# An antibody Fv on the helices of dynein light chain

The starting design was an antibody Fv that sat across a mostly helical face of dynein light chain. Its heavy chain is called HC here and its light chain LC, with residues numbered sequentially along each chain. All structures were predictions, and effects on binding were computed from them rather than measured.

Target sequence: MADDNKSPPPTAREKLDAQIKSADMTDDMQQEAIEVAQEAMGKFSIEKDIAQHIKRTFDDRKGPTWHCIVGRNFGSYVTHETKHFIYFYLGHCAILLFKTQ

Starting design: VH: QVQLLESGAVLARPGTSVKISCKASGFSKYYKGYHWVKQRPGQGLEWIGGNRQYDGKLMYDPKFQGRVTITADTSTSTVFMELSSLRSEDTAVYYCARGTTVLLAYWGQGTLVTVSS VL: DIQMTQSPSSLSASVGDRVTITCKASQDIDDRLSWYQQKPEKAPKSLIYYASTLDDGVPSRFSGSGSGTDYTLTISSLQPEDFATYYCLQGNSYPLTFGGGTKVEIK

Predicted starting complex, target first:
Amino acid sequence: MADDNKSPPPTAREKLDAQIKSADMTDDMQQEAIEVAQEAMGKFSIEKDIAQHIKRTFDDRKGPTWHCIVGRNFGSYVTHETKHFIYFYLGHCAILLFKTQ
Amino acid sequence: QVQLLESGAVLARPGTSVKISCKASGFSKYYKGYHWVKQRPGQGLEWIGGNRQYDGKLMYDPKFQGRVTITADTSTSTVFMELSSLRSEDTAVYYCARGTTVLLAYWGQGTLVTVSS
Amino acid sequence: DIQMTQSPSSLSASVGDRVTITCKASQDIDDRLSWYQQKPEKAPKSLIYYASTLDDGVPSRFSGSGSGTDYTLTISSLQPEDFATYYCLQGNSYPLTFGGGTKVEIK
């Protein structure tokens, strides 16, 4: 099946190592979260802009309501919709992405 | 890469209907919603309708509601738009597009519909 | 319906000029604005989404800015291939609505 992604192949842009710390999410959606985060970190340098891009992309592709936190050192405790939670590192950034409602 | 191929130009009489097809070749992992856009000669772009990507709900501009029907055949990757009760102001190029509401990422080549008495 | 007022309706500029096109929404659209380029007798091509994010393959001389109701497309150094009509599209509320277009003519 041909990949019809308008983004360049991952090897054509900066690709940061992803390290999944916790997930309640399908494998395909986990991979999409990582790819969108890599794209966001390639386009934006400010953490809130990175988080905004990830959240908005998931809202528009997967339906509302997603939440995203990007930072280096934070604690979190959240309630999420089943199969719609991932927490991962991408380079030096911790990324929390989850859906409510 | 996705390519959208629309059906050929149509010459129609007022009061009749036209049905335009839009066949996708290739696969879009991220841009699955479909949209139809009208452009009258020398005029701007006008959104007709489409589906909301994440739940499939069909949405129409009220100006076309009641006269337009958008359908899809997933087995052939083809989307259709039928416009009824044609008038002279329906003479236009009709584009299909694929995307979300914030990015119409792929576009067909356009189908000219001419309505003349 | 959200109305998009795009200005100017046309402009003429020389190669190398900085060109600015604006779109004003009748209400806040939360950056859900995209920009498209259309050359004569061709389908539109996407340039920018979410107000400021360049679509893949779009030259860096294109940029988008703005928030709330006021949005801007800028071409930093106009090239001969940029002769086209440009449209904004709001995607915050149905029906989706385009601006009226800006025809950019090269002197």
């Amino acid at each position: 099946m041909a990949d019809d992604n308008k983004s360049p192949p991952p090897t054509a842009r900066e690709k940061l190592d992803a390290q999944i710390k916790s997930a309640d999410m399908t494998d395909d959606m986990q991979q999409e979260a990582i790819e969108v985060a890599q794209e966001a970190m390639g386009k934006f340098s400010i953490e809130k802009d990175i988080a905004q891009h990830i959240k908005r992309t998931f809202d528009d592709r997967k339906g509302p309501t997603w939440h995203c936190i990007v930072g280096r050192n934070f604690g979190s405790y959240v309630t999420h919709e089943t199969k719609h939670f991932i927490y991962f590192y991408l380079g030096h950034c911790a990324i929390l992405l989850f859906k409510t409602q | 890469q996705v390519q959208l191929l629309e059906s050929g130009a149509v010459l129609a009489r007022p009061g009749t209907s036209v049905k335009i097809s839009c066949k996708a070749s290739g696969f879009s992992k991220y841009y699955k919603g479909y949209h139809w856009v009208k452009q009258r000669p020398g005029q701007g772009l006008e959104w007709i309708g489409g589906n909301r990507q994440y739940d499939g709900k069909l949405m129409y501009d009220p100006k076309f509601q009641g006269r337009v029907t958008i359908t899809a055949d997933t087995s052939t990757s083809t989307v259709f738009m039928e416009l009824s009760s044609l008038r002279s102001e329906d003479t236009a190029v009709y584009y299909c597009a694929r995307g979300t509401t914030v990015l119409l990422a792929y576009w067909g080549q356009g189908t000219l519909v001419t309505v003349s008495s | 319906d959200i109305q998009m007022t795009q200005s100017p309706s046309s402009l003429s500029a020389s190669v190398g000029d900085r060109v600015t096109i604006t779109c004003k929404a009748s209400q806040d659209i939360d950056d859900r604005l995209s920009w498209y380029q259309q050359k004569p007798e061709k389908a539109p091509k996407s340039l920018i989404y979410y107000a400021s994010t360049l679509d893949d393959g779009v030259p860096s001389r294109f940029s988008g800015s703005g928030s709330g109701t006021d949005y801007t497309l800028t071409i930093s150094s106009l090239q001969p291939e940029d002769f086209a009509t440009y449209y904004c599209l709001q995607g915050n509320s149905y029906p989706l609505t385009f601006g009226g277009g800006t025809k950019v003519e090269i002197k």

HC Tyr30 lay against target Glu32 and Arg61 and hydrogen-bonded to Glu35, while HC Tyr54 covered target Lys62, Gly63 and Pro64, where a helix runs into a loop. Target Asp60 met HC Thr100 and Val102, formed a salt bridge with LC Arg32 and hydrogen-bonded to LC Tyr50. That tyrosine also engaged target Arg56, which paired with LC Asp30 and Asp31. Farther along, LC Thr53 and Leu54 contacted target Lys43, and LC Asp56 sat near the like charge of target Glu39.

## Around target Arg56 and Arg61

The first variant combined HC alanine 105 to aspartate with LC aspartate 30 to threonine, and it ranked worse than the start. HC position 105 made no lasting contact either way. LC Thr30, being neutral, lost the salt bridge to target Arg56, and the Fv shifted, taking HC Tyr30 off target Arg61. New contacts, including a salt bridge from LC Asp56 to target Lys43, apparently did not compensate, though neither substitution could be blamed alone.

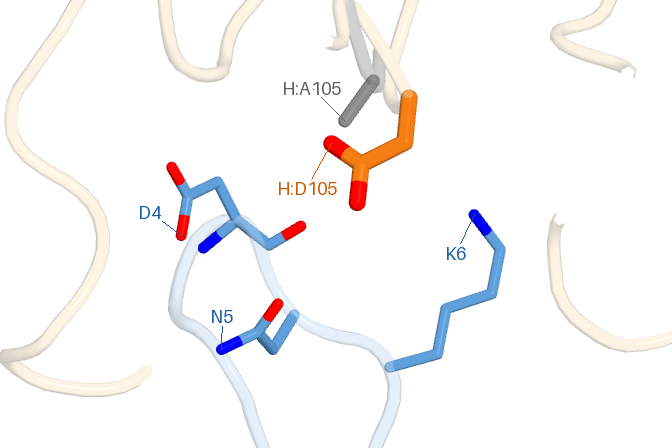
HC alanine 105 to aspartate, with the old side chain in gray, the new one in orange and target Asp4, Asn5 and Lys6 in blue. Dashes in these pictures mark polar contacts in a single prediction; the text counts only contacts that most of the models share.

HC tyrosine 30 to glutamate was predicted to weaken binding. In a shifted pose, the glutamate kept contact with target Arg61 but gave up Glu32 and Glu35. Loss of the broad ring was a likely cause, perhaps compounded by placing an acid near acidic residues.

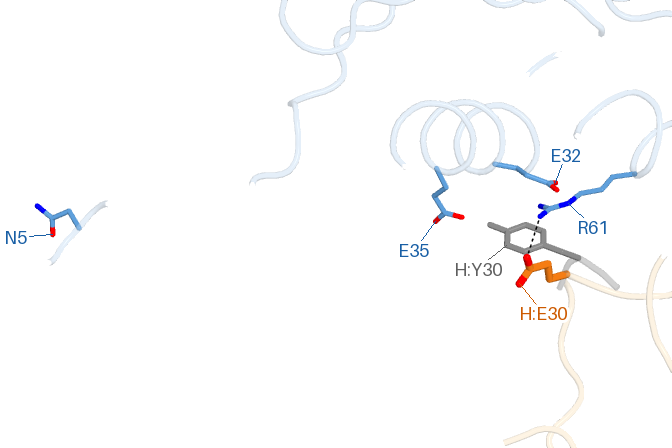
HC tyrosine 30 to glutamate, with target Asn5, Glu32, Glu35 and Arg61.

With HC glutamine 53 to histidine, computed binding went down sharply. The glutamine had only grazed target Arg61, yet the variant could not be placed reliably on the target. So faint a contact did not explain the loss.

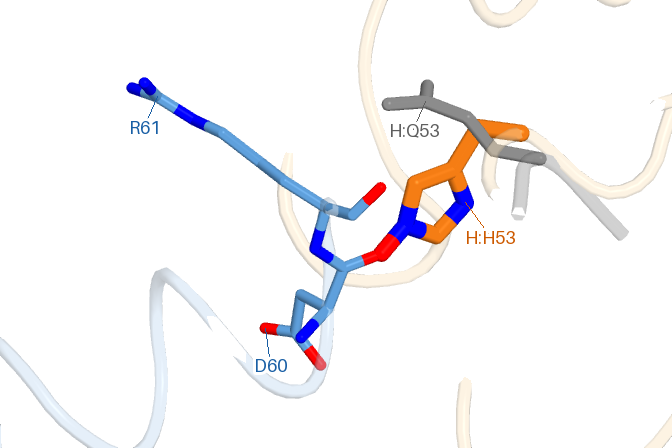
HC glutamine 53 to histidine, with target Asp60 and Arg61.

Together, HC tyrosine 30 to glutamate, HC alanine 105 to proline and LC tyrosine 49 to leucine ranked far worse. No dependable pose emerged. Besides removing the HC Tyr30 ring, the variant replaced a framework tyrosine that had brushed target Glu39, Lys43 and His53, and the proline may have strained the third HC binding loop.

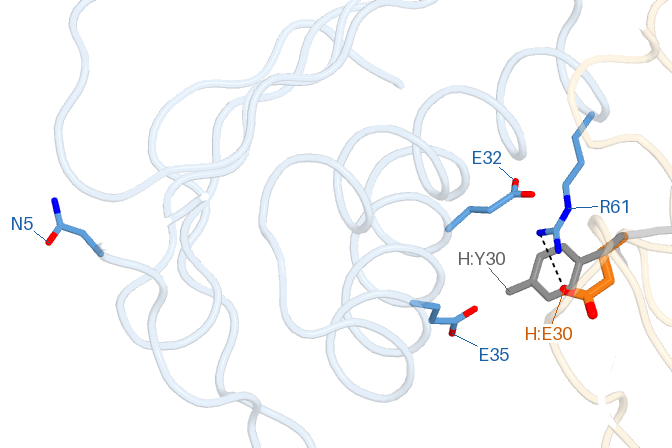
HC tyrosine 30 to glutamate in the combined variant, with target Asn5, Glu32, Glu35 and Arg61.

HC tyrosine 31 to arginine was predicted to destabilize the complex severely. The tyrosine had lightly touched target Arg61, so repulsion between arginines was plausible, but the new pose was too uncertain to confirm it.

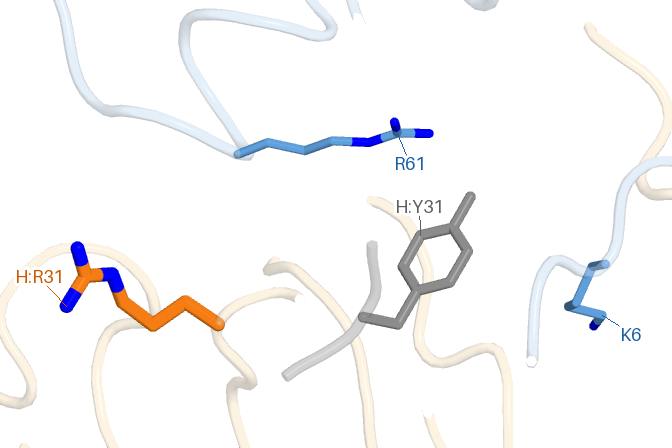
HC tyrosine 31 to arginine, laid onto the earlier pose, with target Lys6 and Arg61.

## The target's loop edges and the second binding loops

HC tyrosine 54 to valine left computed binding about level. The smaller side chain still reached target Lys62 but not Gly63 or Pro64. As the Fv moved, LC Tyr50 lost its hydrogen bonds and LC Asp56 gained a salt bridge to target Lys43, which may have offset the losses. The starting design remained the incumbent.

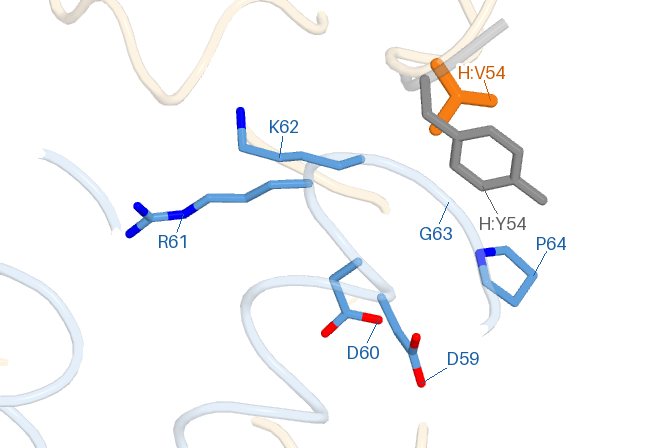
HC tyrosine 54 to valine, with target Asp59 through Pro64.

Pairing LC tyrosine 50 to isoleucine with LC leucine 54 to valine was predicted to weaken binding greatly, and gave no trustworthy pose. LC Tyr50 had rested on target Arg56 and Asp60, hydrogen-bonding to the former's backbone and to the latter, whereas LC Leu54 had bonded to target Lys43 through its own backbone. Isoleucine, lacking both ring and hydroxyl, was the likelier cause, although it was not tested alone.

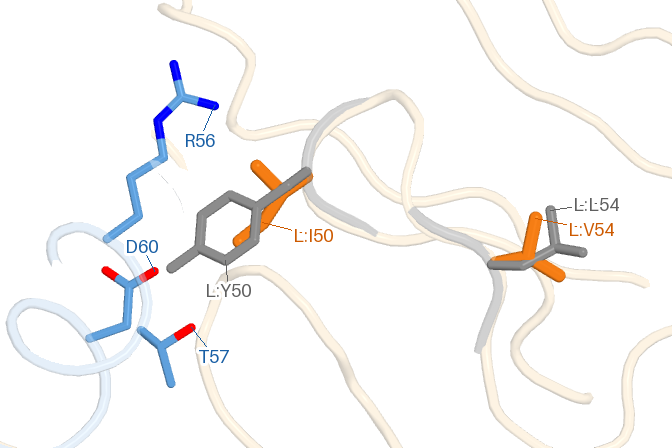
LC tyrosine 50 to isoleucine and leucine 54 to valine, laid onto the earlier pose, with target Arg56, Thr57 and Asp60.

LC threonine 53 to valine was predicted to strengthen binding, and this variant became the incumbent. Threonine had leaned on target Lys43; valine reached Phe44 as well, while a shift in pose took HC Val102 off target Asp60. Exchanging a hydroxyl for a methyl group at nearly constant size probably suited the phenyl ring and the lysine's hydrocarbon stem.

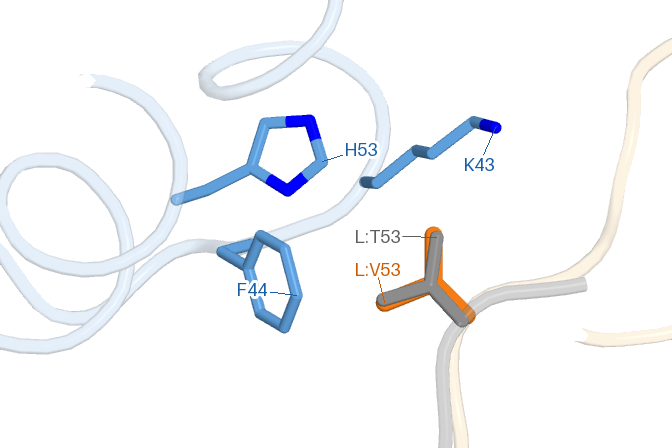
LC threonine 53 to valine, with target Lys43, Phe44 and His53.

## The stretch from target Asp60 to Pro64

HC glutamine 53 to tryptophan ranked far worse than the new incumbent. The glutamine had skimmed target Asp60 and Arg61, and its replacement left the pose unresolved. As with histidine, a rigid ring may have been harder to accommodate than a flexible amide.

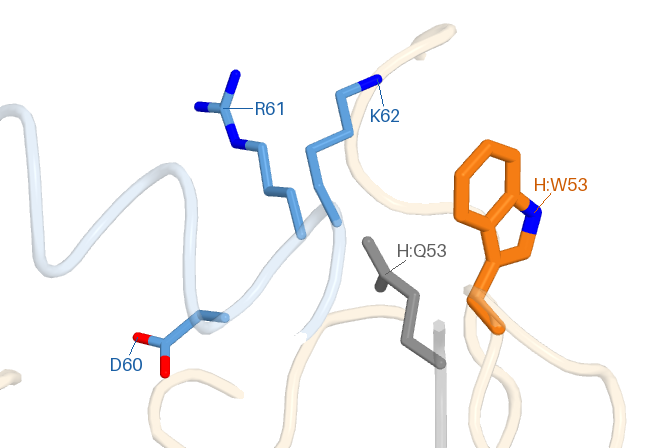
HC glutamine 53 to tryptophan, with target Asp60, Arg61 and Lys62.

When HC glutamine 53 to histidine was joined by HC glycine 56 to asparagine and HC leucine 103 to tyrosine, computed binding went down. HC His53 now pressed against target Arg61 and hydrogen-bonded to its backbone, HC Asn56 stayed clear, and HC Tyr103 grazed target Asp60. HC Thr100 gained a hydrogen bond to that aspartate, but LC Arg32 lost its salt bridge to it. HC Tyr54 also left target Pro64, and LC Tyr49 lost a hydrogen bond to target Lys43. These losses seemed to outweigh the gains.

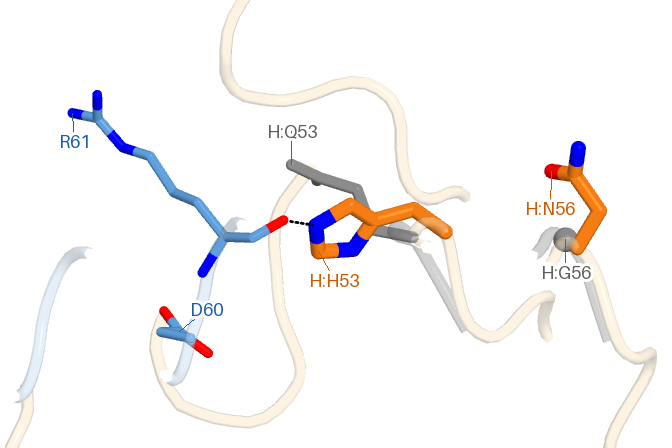
HC glutamine 53 to histidine and glycine 56 to asparagine, with the old binder laid onto the new pose beside target Asp60 and Arg61.

A variant carrying HC tyrosine 31 to isoleucine, HC tyrosine 54 to tryptophan and LC aspartate 55 to alanine was predicted to stabilize the complex, and all three were carried forward. The tryptophan kept hold of target Lys62, Gly63 and Pro64 and extended to Asp60. HC Ile31 gave up the hydrogen bond that tyrosine had by then made to target Arg61. LC Ala55 lost a glancing contact with target Lys43, and LC Tyr49 its hydrogen bond there. The larger ring was a plausible source of the gain, but its share was not isolated.

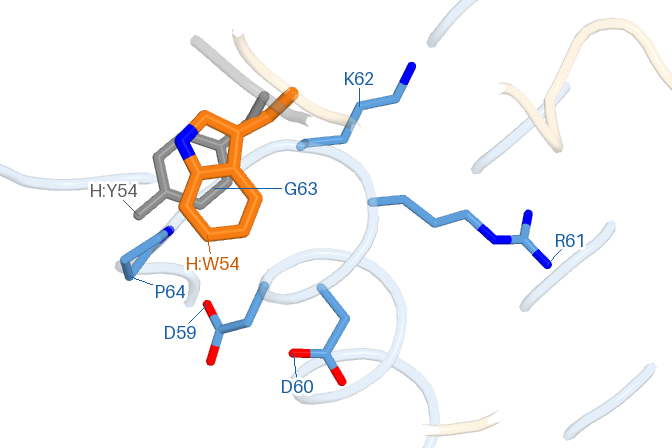
HC tyrosine 54 to tryptophan, with target Asp59 through Pro64.

## The margins of the interface

Computed binding went up with HC leucine 104 to phenylalanine plus LC aspartate 30 to serine, making this the incumbent. Neither position held a steady contact before or after, since LC Asp30 had already parted from target Arg56. The contacts did not explain the gain.

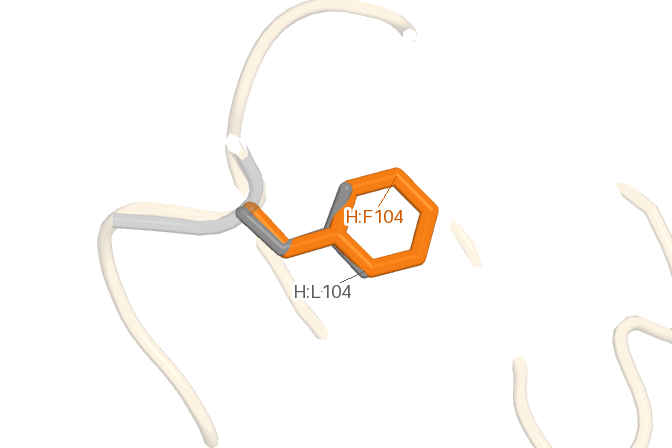
HC leucine 104 to phenylalanine, with no target residue near enough to draw.

LC asparagine 92 to aspartate ranked about the same and was not kept. Neither residue engaged the target, so the added charge presumably had little to act on.

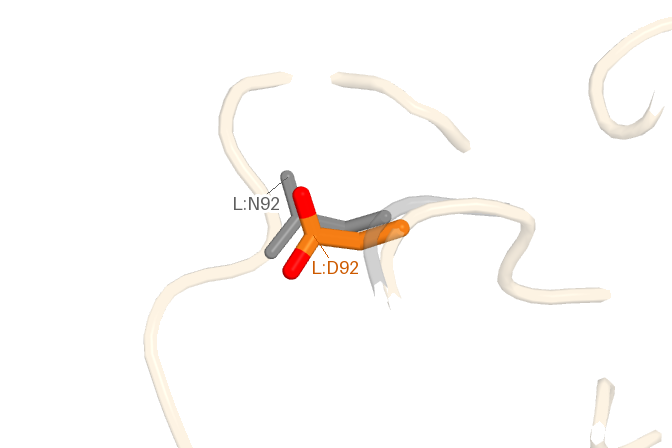
LC asparagine 92 to aspartate, with no target residue in drawing range.

After LC leucine 54 to serine, predicted binding was essentially unchanged, and the incumbent stood. The backbone hydrogen bond to target Lys43 survived, suggesting that it did not need the leucine side chain.

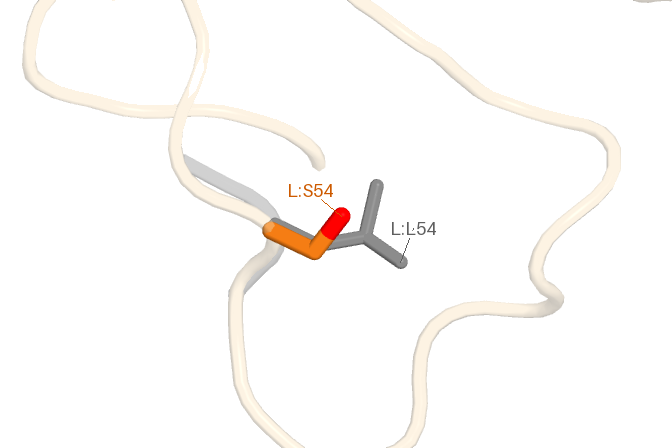
LC leucine 54 to serine, with no target residue close enough to show.

## The helical surfaces at target Glu32 and His53

HC tyrosine 30 to glutamine was predicted to weaken binding substantially. Like the tyrosine, glutamine lay against target Glu32, and it even added a hydrogen bond to Glu35, so the contacts alone did not account for the drop. With a neutral amide and an acid both faring poorly, the aromatic ring itself appeared to matter.

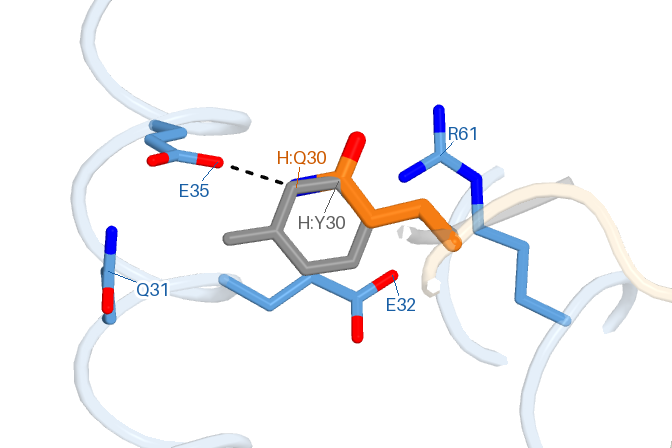
HC tyrosine 30 to glutamine, with target Gln31, Glu32, Glu35 and Arg61.

The combination of LC tyrosine 49 to asparagine, LC tyrosine 50 to tryptophan and LC valine 53 to aspartate ranked far worse. LC Asn49 no longer reached target His53. LC Trp50 stayed on target Arg56 but lacked the tyrosine's hydrogen bonds, and LC Asp53 left target Lys43 and Phe44, only brushing His53. The shifted pose broke the salt bridge from LC Arg32 to target Asp60, and gains elsewhere, including LC Asp31 pairing with target Arg56, apparently fell short. Any of the substitutions could have contributed.

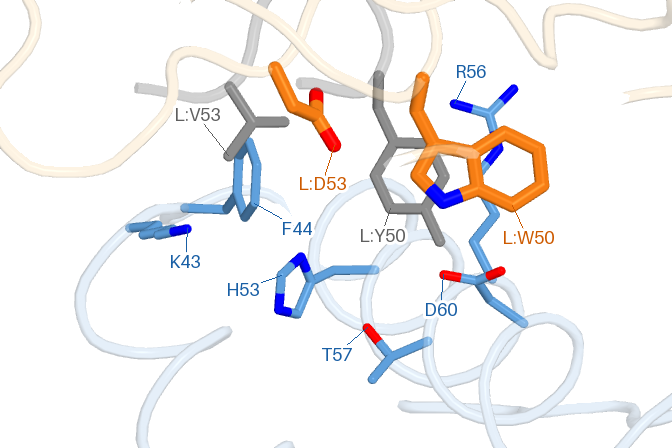
LC tyrosine 50 to tryptophan and valine 53 to aspartate, with target Lys43, Phe44, His53, Arg56, Thr57 and Asp60.

## The whole interface

The best design carried HC Ile31, Trp54 and Phe104 with LC Ser30, Val53 and Ala55. It ranked far better than the start, and its interface was predicted with confidence.

Final design: VH: QVQLLESGAVLARPGTSVKISCKASGFSKYIKGYHWVKQRPGQGLEWIGGNRQWDGKLMYDPKFQGRVTITADTSTSTVFMELSSLRSEDTAVYYCARGTTVLFAYWGQGTLVTVSS VL: DIQMTQSPSSLSASVGDRVTITCKASQDISDRLSWYQQKPEKAPKSLIYYASVLADGVPSRFSGSGSGTDYTLTISSLQPEDFATYYCLQGNSYPLTFGGGTKVEIK

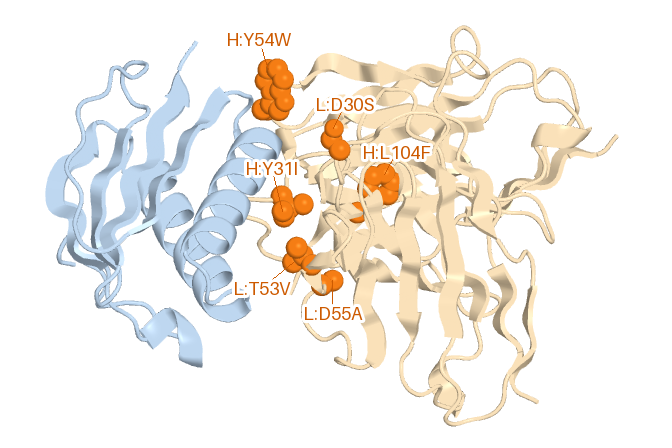
The final complex, with the target in pale blue, the binder in pale orange and side chains that differ from the start as orange spheres.

The predictions favored a binder that surrounded target Asp60 with a positive charge at LC Arg32, a hydrogen-bonding ring at LC Tyr50 that also held target Arg56, and close packing from HC Thr100. On one side, they favored small, nonpolar LC Val53 against target Lys43 and Phe44, the only gain traced to a single substitution. Nearby, LC Tyr49 covered target His53, while LC Asp56 and the backbone of LC Leu54 held target Lys43.

On the other side, the predictions preferred aromatic HC Tyr30 against target Glu32 and flexible HC Gln53 beside target Arg61. HC Trp54 spanned target Lys62 to Pro64, although valine had been tolerated there. They disfavored rings at HC position 53, glutamate or glutamine at HC position 30, arginine at HC position 31, and combinations that removed LC Tyr50 or cost LC Arg32 its salt bridge.